# Antibody Fv designs against an Imm33-like domain-containing protein

Target, an Imm33-like domain-containing protein from Gammaproteobacteria: MQNADRSLPSAQQKQTCDKHQLTPHPPEEMVAIALDTLQNSPIYGTRISLPENGTISWFIHCGEHSAESGFYQALHTHHLAETLPEVVPYLFLPEGTKFIIDRTGYEDIWTYETE

Starting Fv, numbered sequentially along each chain: VH: EVQLVQSGAEVKKPGASVKVSCKASGYSFTGYDMYWVRQAPGQGLEWIGEILLFIGLTNFNEKFKSRATLTVDTSTSTAYLELSSLRSEDTAVYYCARLAPRMYWGQGTLVTVSS VL: DIQMTQSPSSLSASVGDRVTITCKASQNVALGRAWFQQKPGKAPKGLIYSADKLESGVPSRFSGSGSGTDFTLTISSLQPEDFATYYCQQRRSQPATFGQGTKVEIK

The predicted pose of the binder on its target:
Amino acid sequence: MQNADRSLPSAQQKQTCDKHQLTPHPPEEMVAIALDTLQNSPIYGTRISLPENGTISWFIHCGEHSAESGFYQALHTHHLAETLPEVVPYLFLPEGTKFIIDRTGYEDIWTYETE
Amino acid sequence: EVQLVQSGAEVKKPGASVKVSCKASGYSFTGYDMYWVRQAPGQGLEWIGEILLFIGLTNFNEKFKSRATLTVDTSTSTAYLELSSLRSEDTAVYYCARLAPRMYWGQGTLVTVSS
Amino acid sequence: DIQMTQSPSSLSASVGDRVTITCKASQNVALGRAWFQQKPGKAPKGLIYSADKLESGVPSRFSGSGSGTDFTLTISSLQPEDFATYYCQQRRSQPATFGQGTKVEIK
Repeated sequence: MQNADRSLPSAQQKQTCDKHQLTPHPPEEMVAIALDTLQNSPIYGTRISLPENGTISWFIHCGEHSAESGFYQALHTHHLAETLPEVVPYLFLPEGTKFIIDRTGYEDIWTYETE
Repeated sequence: EVQLVQSGAEVKKPGASVKVSCKASGYSFTGYDMYWVRQAPGQGLEWIGEILLFIGLTNFNEKFKSRATLTVDTSTSTAYLELSSLRSEDTAVYYCARLAPRMYWGQGTLVTVSS
Repeated sequence: DIQMTQSPSSLSASVGDRVTITCKASQNVALGRAWFQQKPGKAPKGLIYSADKLESGVPSRFSGSGSGTDFTLTISSLQPEDFATYYCQQRRSQPATFGQGTKVEIK
């Protein structure tokens, strides 16, 4: 199932942004995701300022973070609906947003200064 | 269990610097942000700044930006606040805190600035 | 900076009372609202985050409500261990700022 125009949020994605009074910002084609962590909890997302010539702003992992090289893998953003559907409502949150969610309804979303 | 253990009380003269340490245990240090807050005697809480360990950014309350430095030593899981050009109004209890997913505070470090 | 103004600055109450503490933010802070408890000589303890969500281990008698500019902490039935100072905080915009505190005293 291919996504429609990536520049337009779904109703749920818009609702998430509206709930937090944040202007929706389309995700890039790719995210960084720690694929070996998907069974763990909670689910963390951090959206950084897109680096010059960079193609990934979203960093996603579950449970414990690791600073080791190779912890994150690149994944096409539209594959998240199959790989980790829980994060899909959050993908339009702008740069400088962090979220922590779990599968029981925990949700914490805040912003930080990107520079 | 998560613990944040701070260095002991300090007595300083005006114009000196102080460096407060905060040793973290019980979690993956580099995966979470560290905040610094102070509380002057009989007064409320005042945010000093934060270090976003995952992305390597520091953010400061503008009041402290010219005098405060936040650093970490990942090999010892220790965060540091250095505050320079101390004045008597810098007399306070200084706290480190990890705010999410659960909030943990250090025990506080009293810094007294007197001549 | 977003200024956070709490009221009242202090109150006297009895065990079993319903207590409300209000916080007014100088700008809309959306869901970036938190509440803390602090006892003398102790570090603050988180109560409410993300506007209305309880921190782990916090009794259900504590609740957060209101808007991003005018919001409240409610203690539905005050207990002896609840006599403390309470702070609101916004975490929407840097610098994160705190209200001046509300001291809840035994009547």

All structures and binding outcomes described here are computational predictions rather than measurements.

## 1. Heavy-chain Ile55Leu

Mutating heavy-chain isoleucine 55 to leucine is expected to leave affinity essentially unchanged. In CDR-H2, Ile55 rests against target Tyr112; leucine keeps this contact and also reaches target Ile48. The two isomers appear to serve this hydrophobic patch about equally well, and the starting Fv remains the parent sequence.

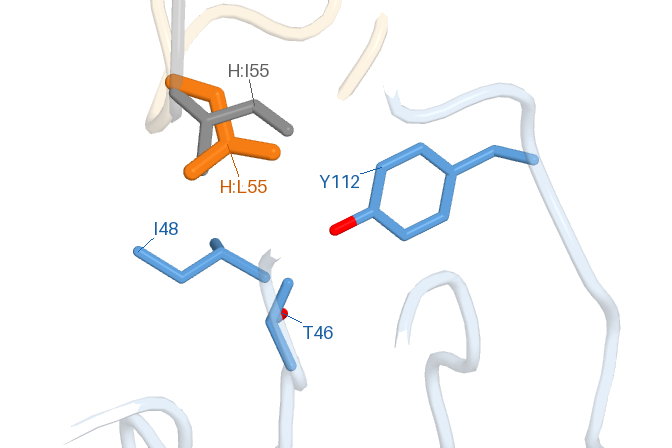
Heavy-chain Ile55Leu, with the old side chain in gray, the new one in orange, and target Thr46, Ile48 and Tyr112 in blue. Dashes in these pictures mark polar contacts in a single prediction; some don't hold up in repeat predictions, and the text doesn't count them.

## 2. Heavy-chain Phe54Gly and Ile55Val

Changing heavy-chain phenylalanine 54 to glycine and isoleucine 55 to valine has little expected effect on affinity. The Phe54 ring lies among target Thr46, Phe59, His65 and Tyr72, whereas glycine only grazes His65. Valine trades target Tyr112 for Thr46 and Ile48. The contacts do not explain why losing so much aromatic packing is tolerated. Neither mutation is kept.

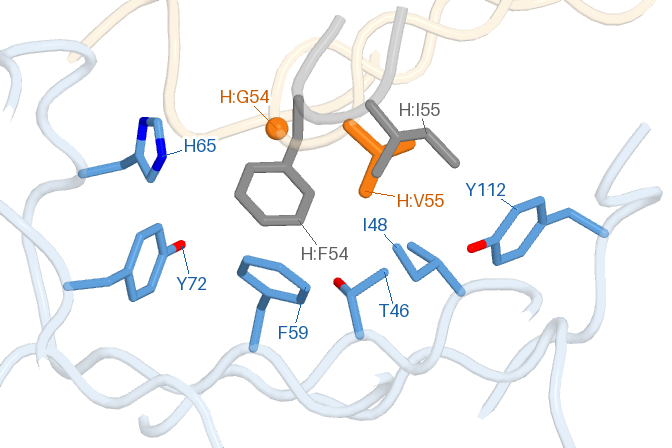
Heavy-chain Phe54Gly and Ile55Val with target Thr46, Ile48, Phe59, His65, Tyr72 and Tyr112.

## 3. Heavy-chain Glu50Arg and Ile55Gly

Together, heavy-chain glutamate 50 to arginine and isoleucine 55 to glycine are expected to reduce affinity. The complex cannot be modelled reliably. Glu50 has no consistent target contact in the parent sequence, but arginine reverses its charge, while glycine removes the side chain that meets target Tyr112. Either change could unsettle CDR-H2, and both are discarded.

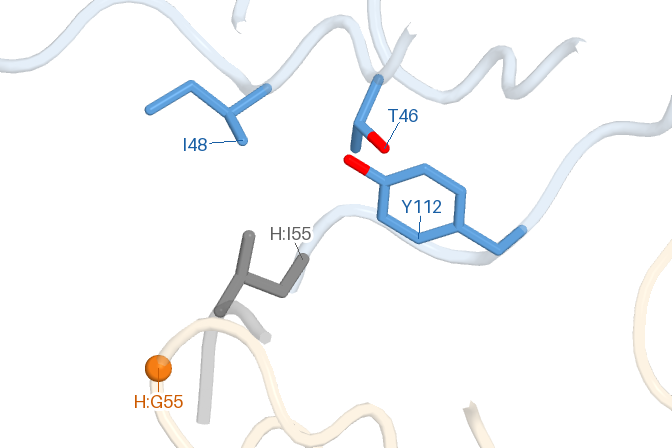
Heavy-chain Ile55Gly, overlaid on the parent sequence's pose, with target Thr46, Ile48 and Tyr112.

## 4. Light-chain Arg92Lys and Gln94Ser

The pairing of light-chain arginine 92 to lysine with glutamine 94 to serine is expected to enhance affinity. In CDR-L3, Arg92 hydrogen-bonds to the backbone of target His20 and Gln21. Lysine keeps only the Gln21 bond but also packs against that residue, and the bond from its own backbone to target Thr111 persists. Gln94 skims target Tyr112 and Glu113, serine only the latter. Elsewhere, heavy-chain Pro101 gains contact with target Tyr44.

Smaller side chains may let the loop settle more comfortably, although the two contributions cannot be separated. This design becomes the parent sequence.

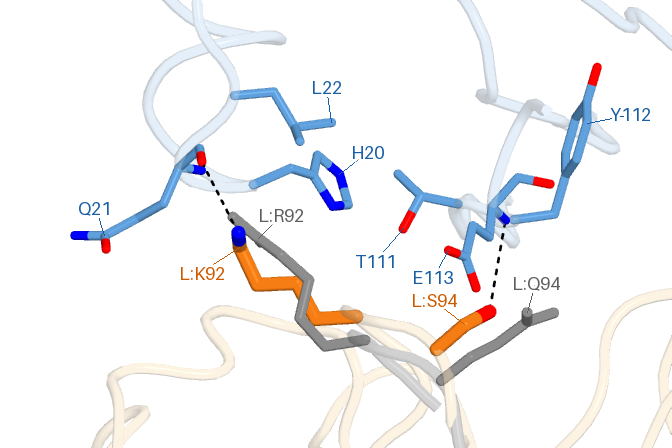
Light-chain Arg92Lys and Gln94Ser with target His20, Gln21, Leu22, Thr111, Tyr112 and Glu113.

## 5. Heavy-chain Ile55Tyr and Arg102Gly

Heavy-chain isoleucine 55 to tyrosine, combined with arginine 102 to glycine, is expected to reduce affinity sharply. No dependable binding arrangement emerges. In the parent sequence, Ile55 sits against target Ile48 and Tyr112, where a phenol ring may be too bulky. Arg102 only brushes target Tyr106, but glycine there could loosen CDR-H3. The pair is dropped.

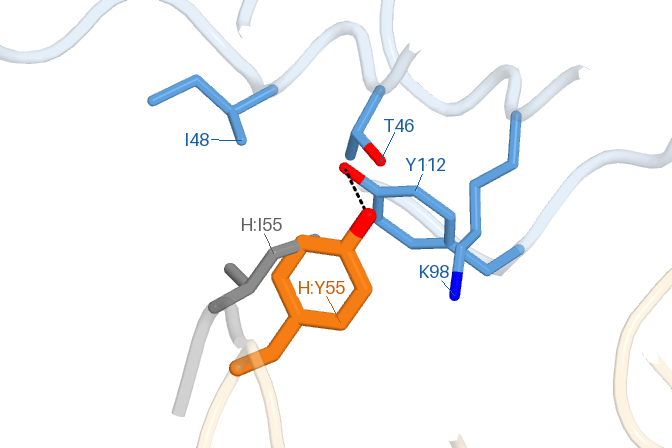
Heavy-chain Ile55Tyr with target Thr46, Ile48, Lys98 and Tyr112.

## 6. Heavy-chain Ile55Leu and Arg102Lys

Lower affinity is expected when heavy-chain isoleucine 55 is changed to leucine and arginine 102 to lysine. Leucine leaves target Tyr112 and contacts Thr46, Ile48 and Phe59, while neighboring heavy-chain Phe54 loses target Phe59 and Tyr72. Lysine lacks even the faint contact of arginine with target Tyr106, and heavy-chain Pro101 shifts from target Tyr44 to Tyr106.

Leucine alone is neutral in design 1, which casts suspicion on Lys102, although the parent sequence has since changed. Neither mutation is retained.

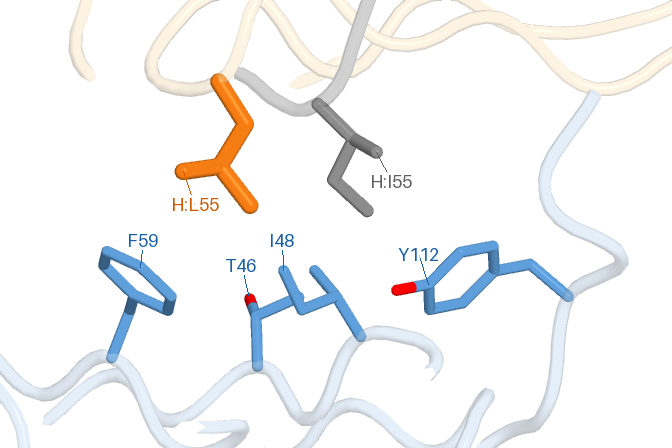
Heavy-chain Ile55Leu with target Thr46, Ile48, Phe59 and Tyr112.

## 7. Heavy-chain Phe54His and light-chain Arg91Tyr

Expected affinity holds steady when heavy-chain phenylalanine 54 to histidine accompanies light-chain arginine 91 to tyrosine. Histidine gives up target Phe59 and Tyr72, retains Thr46 and His65, and hydrogen-bonds to Thr46 and Lys98. In CDR-L3, tyrosine replaces the salt bridge to target Asp108 with a hydrogen bond and packs against Asp108 and Trp110. Each site exchanges one kind of interaction for another, plausibly at similar value. The parent sequence stands.

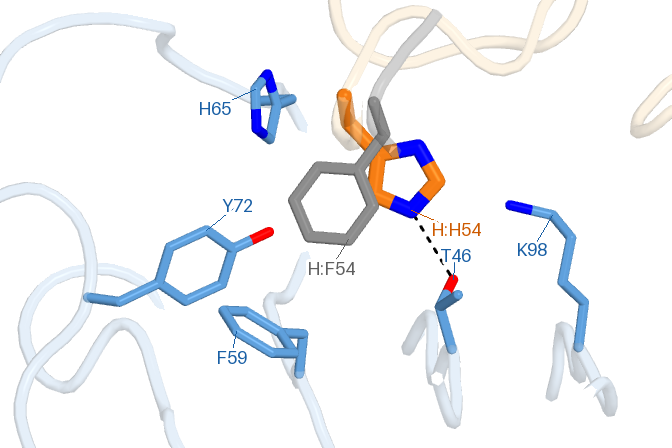
Heavy-chain Phe54His with target Thr46, Phe59, His65, Tyr72 and Lys98.

## 8. Heavy-chain Gly31Ile

Mutation of heavy-chain glycine 31 to isoleucine is expected to reduce affinity. This CDR-H1 glycine makes only marginal contact with target His65, whereas isoleucine presses against Tyr44, His61 and His65. Heavy-chain Ser28 gains a hydrogen bond to target Glu64, and heavy-chain Pro101 loses target Tyr44. The added contacts bring no net benefit, perhaps because the loop needs the small size or backbone freedom of glycine. Gly31 stays.

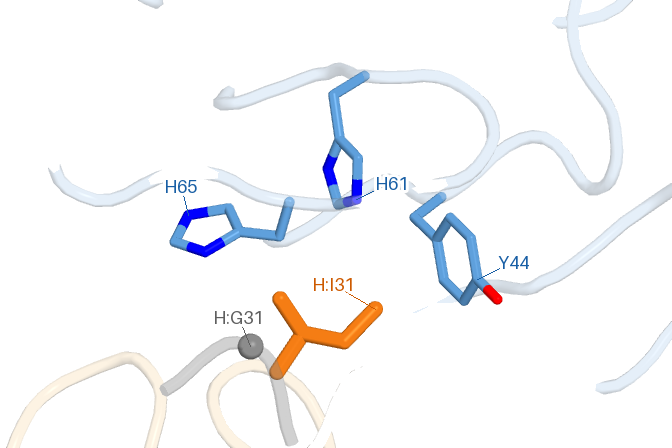
Heavy-chain Gly31Ile with target Tyr44, His61 and His65.

## 9. Heavy-chain Ile55Leu and light-chain Leu31Lys

A design carrying heavy-chain isoleucine 55 to leucine and light-chain leucine 31 to lysine is expected to have reduced affinity. Leu55 keeps target Tyr112 but not Ile48. In CDR-L1, Leu31 covers target Lys19 and His20, whereas lysine contacts only Lys19, bringing like charges together. Light-chain Tyr49 also loses target Asp108. Repulsion is a plausible cause, though Lys31 is not tested alone, and the design is set aside.

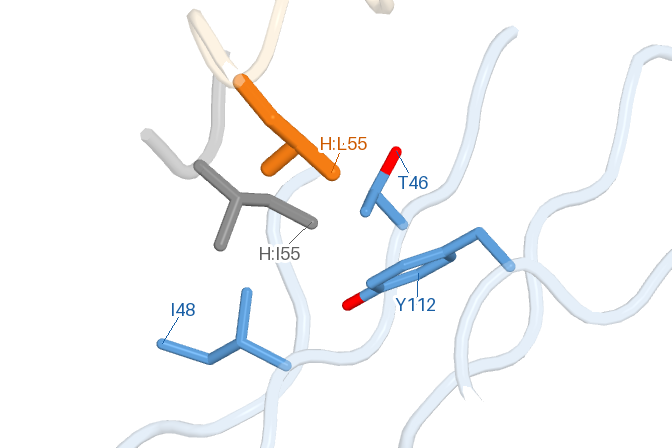
Heavy-chain Ile55Leu with target Thr46, Ile48 and Tyr112.

## 10. Heavy-chain Ser28Phe and Gly31Leu

A large reduction in affinity is expected from heavy-chain serine 28 to phenylalanine together with glycine 31 to leucine. The Fv's placement on the target becomes uncertain. Phenylalanine cannot make the side-chain hydrogen bond from Ser28 to the backbone of target His65, and leucine adds bulk beside that same histidine. Crowding of CDR-H1 would agree with design 8. Neither mutation is carried forward.

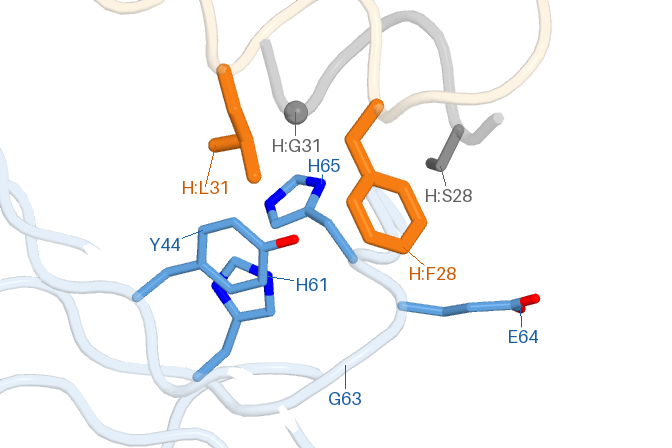
Heavy-chain Ser28Phe and Gly31Leu with target Tyr44, His61, Gly63, Glu64 and His65.

## 11. Heavy-chain Ala100Gly and light-chain Tyr49Phe

Heavy-chain alanine 100 to glycine and light-chain tyrosine 49 to phenylalanine are jointly expected to reduce affinity greatly. No trustworthy model of the complex results. In the parent sequence, the Ala100 methyl group in CDR-H3 meets target Trp110, and the framework residue Tyr49 lies against target Tyr106 and Asp108. Glycine removes that methyl and adds flexibility, while phenylalanine removes a hydroxyl. Either small deletion could be responsible, and both are abandoned.

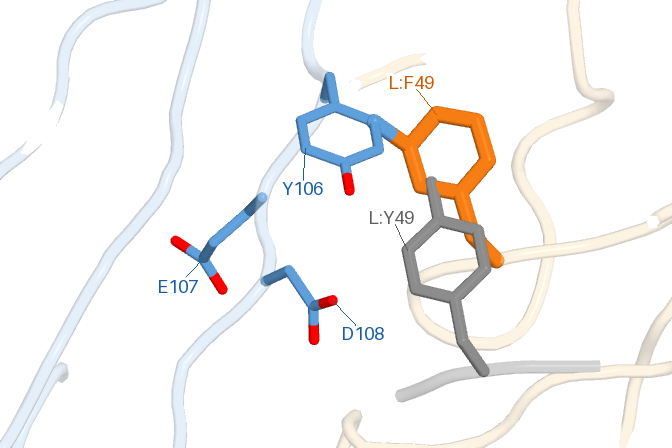
Light-chain Tyr49Phe with target Tyr106, Glu107 and Asp108.

## 12. Light-chain Lys53Arg and Lys92His

Changing light-chain lysine 53 to arginine and lysine 92 to histidine is expected to enhance affinity. In CDR-L2, Lys53 just reaches target Glu107, whereas arginine hydrogen-bonds to the backbone of Gly105. His92 bonds to the backbone of both target His20 and Gln21, where lysine bonds only to Gln21, and the link to Thr111 remains. Light-chain Ser50 gains a hydrogen bond to target Asp108, and light-chain Ser94 now contacts target Tyr112.

Both new side chains offer planar hydrogen-bonding groups, which may suit the target's exposed backbone. The pair enters the parent sequence.

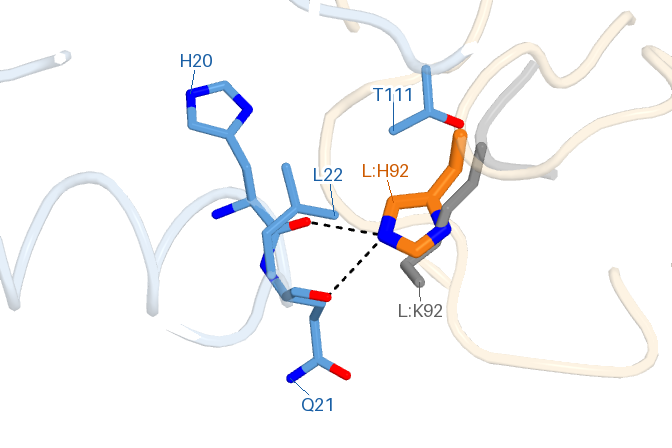
Light-chain Lys92His with target His20, Gln21, Leu22 and Thr111.

## 13. Light-chain Ala30Ser

Enhanced affinity is expected from light-chain alanine 30 to serine. Alanine in CDR-L1 contacts target His20 and Gln21; serine leaves Gln21 but stays against His20 and hydrogen-bonds to it. Heavy-chain Pro101 and light-chain Ser50 gain packing against target Tyr106, while some packing against target Lys19, Lys98 and Trp110 is lost. The gain belongs to this single mutation, probably because a hydroxyl supplies a polar partner for the imidazole with little added bulk. Ser30 joins the parent sequence.

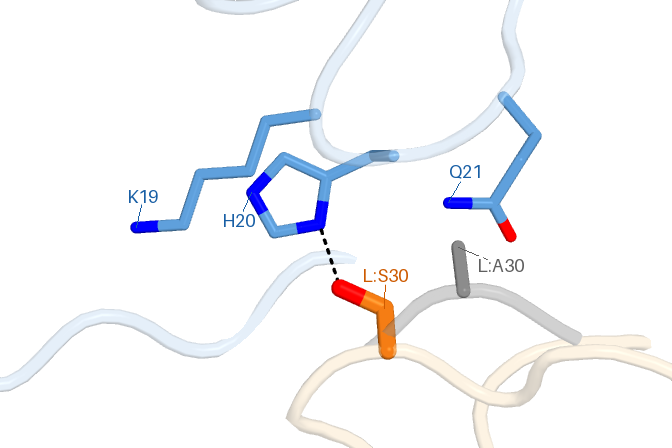
Light-chain Ala30Ser with target Lys19, His20 and Gln21.

## 14. Heavy-chain Gly31Ser and light-chain Ser93Arg

Combining heavy-chain glycine 31 to serine with light-chain serine 93 to arginine is expected to reduce affinity markedly. Ser31 makes fuller contact with target His65 than glycine does. In CDR-L3, Arg93 replaces a slight contact with target Thr111 by a hydrogen bond to the Gln21 backbone. However, heavy-chain Ser28 and Tyr32 lose hydrogen bonds to target Glu64, and heavy-chain Thr30 loses one to His65. These losses surround position 31, suggesting that even serine disturbs CDR-H1. The parent sequence is unchanged.

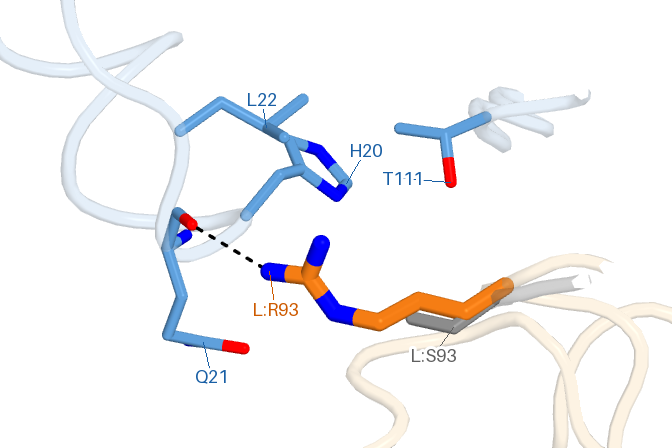
Light-chain Ser93Arg with target His20, Gln21, Leu22 and Thr111.

## 15. Heavy-chain Ala100Gly and light-chain Arg91Tyr

With heavy-chain alanine 100 to glycine and light-chain arginine 91 to tyrosine, expected affinity falls steeply. Ala100 lightly contacts target Ile100, Asp108 and Trp110, glycine only Ile100. Tyr91 again exchanges the salt bridge to target Asp108 for a hydrogen bond and packing against Asp108 and Trp110. Heavy-chain Pro101 loses its backbone hydrogen bond to target Tyr106.

Tyr91 is tolerated in design 7, whereas both designs containing Gly100 fare poorly. This suggests, without isolating it, that alanine helps hold CDR-H3 in shape. Both mutations are rejected.

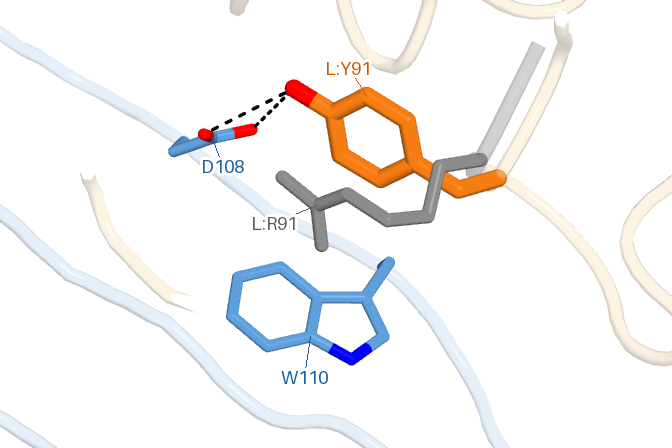
Light-chain Arg91Tyr with target Asp108 and Trp110.

## 16. Heavy-chain Asn59Met and light-chain His92Val

Heavy-chain asparagine 59 to methionine, paired with light-chain histidine 92 to valine, is expected to reduce affinity substantially. In CDR-H2, Asn59 hydrogen-bonds to the backbone of target Glu113, whereas methionine merely rests against Tyr112. His92 here bonds to the backbone of target His20 and Ile109; valine retains only the backbone-to-backbone bond with Thr111. Both mutations remove polar groups that satisfy the target's backbone, a likely reason for the decline. Neither is adopted.

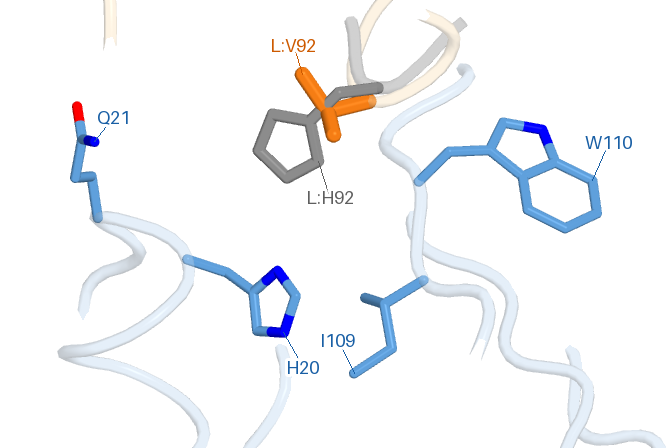
Light-chain His92Val with target His20, Gln21, Ile109 and Trp110.

## 17. Light-chain Ser93Arg

On its own, light-chain serine 93 to arginine is expected to leave affinity about the same. Arginine again trades a glancing contact with target Thr111 for a hydrogen bond to the Gln21 backbone, possibly offset by the cost of ordering a long side chain. This neutral result points to heavy-chain Ser31 as the main liability in design 14. Ser93 is kept.

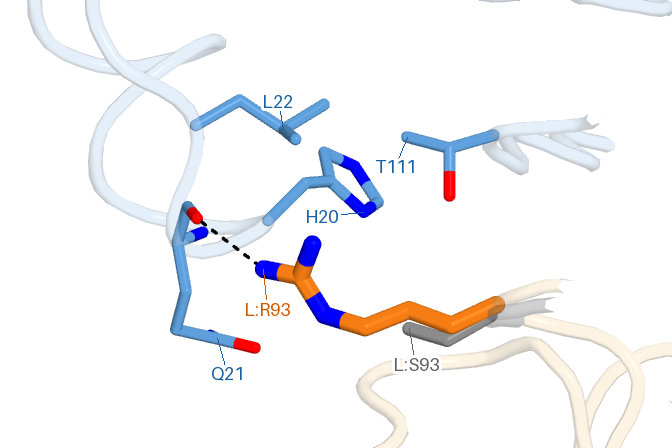
Light-chain Ser93Arg with target His20, Gln21, Leu22 and Thr111.

## Final sequence and target preferences

Design 13 is the best overall, with a confidently modelled interface and much higher expected affinity than the starting Fv. It carries light-chain Ser30, Arg53, His92 and Ser94, and an unaltered heavy chain.

Final sequence: VH: EVQLVQSGAEVKKPGASVKVSCKASGYSFTGYDMYWVRQAPGQGLEWIGEILLFIGLTNFNEKFKSRATLTVDTSTSTAYLELSSLRSEDTAVYYCARLAPRMYWGQGTLVTVSS VL: DIQMTQSPSSLSASVGDRVTITCKASQNVSLGRAWFQQKPGKAPKGLIYSADRLESGVPSRFSGSGSGTDFTLTISSLQPEDFATYYCQQRHSSPATFGQGTKVEIK

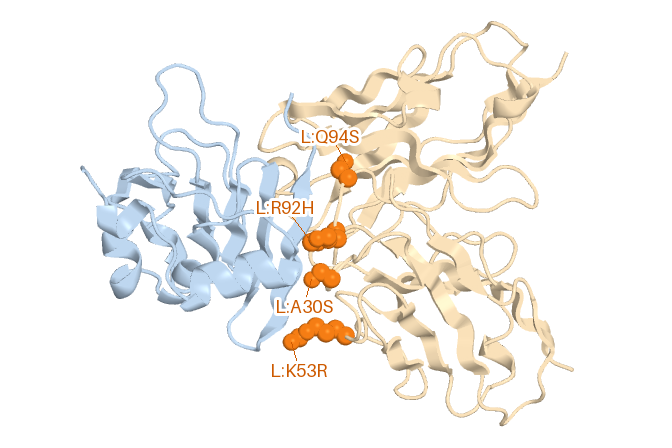
The final complex, with the target in pale blue, the Fv in pale orange and the side chains that differ from the start as orange spheres.

The predictions favor compact hydrogen-bonding side chains near target His20, namely light-chain Ser30 and His92, although only serine is tested alone. Target Tyr106 is met by heavy-chain Pro101 and light-chain Tyr49, Ser50 and Arg53. Salt bridges join heavy-chain Asp33 to target Lys98 and light-chain Arg91 to target Asp108, though tyrosine can replace Arg91 in one pairing.

Around target Thr46 and Tyr112, the predictions favor a medium aliphatic residue at heavy-chain position 55, with Leu52 and Leu57 also covering Tyr112. Heavy-chain Phe54 appears more replaceable than its extensive packing implies. Near target Glu64 and His65, the preferred arrangement is heavy-chain Gly31 flanked by hydrogen-bonding Ser28, Thr30 and Tyr32.

The predictions argue against adding a side chain at heavy-chain position 31. On evidence from paired mutations only, they also disfavor glycine at heavy-chain position 100, replacing heavy-chain Arg102, lysine opposite target Lys19, and nonpolar side chains where heavy-chain Asn59 and light-chain His92 meet the target's backbone.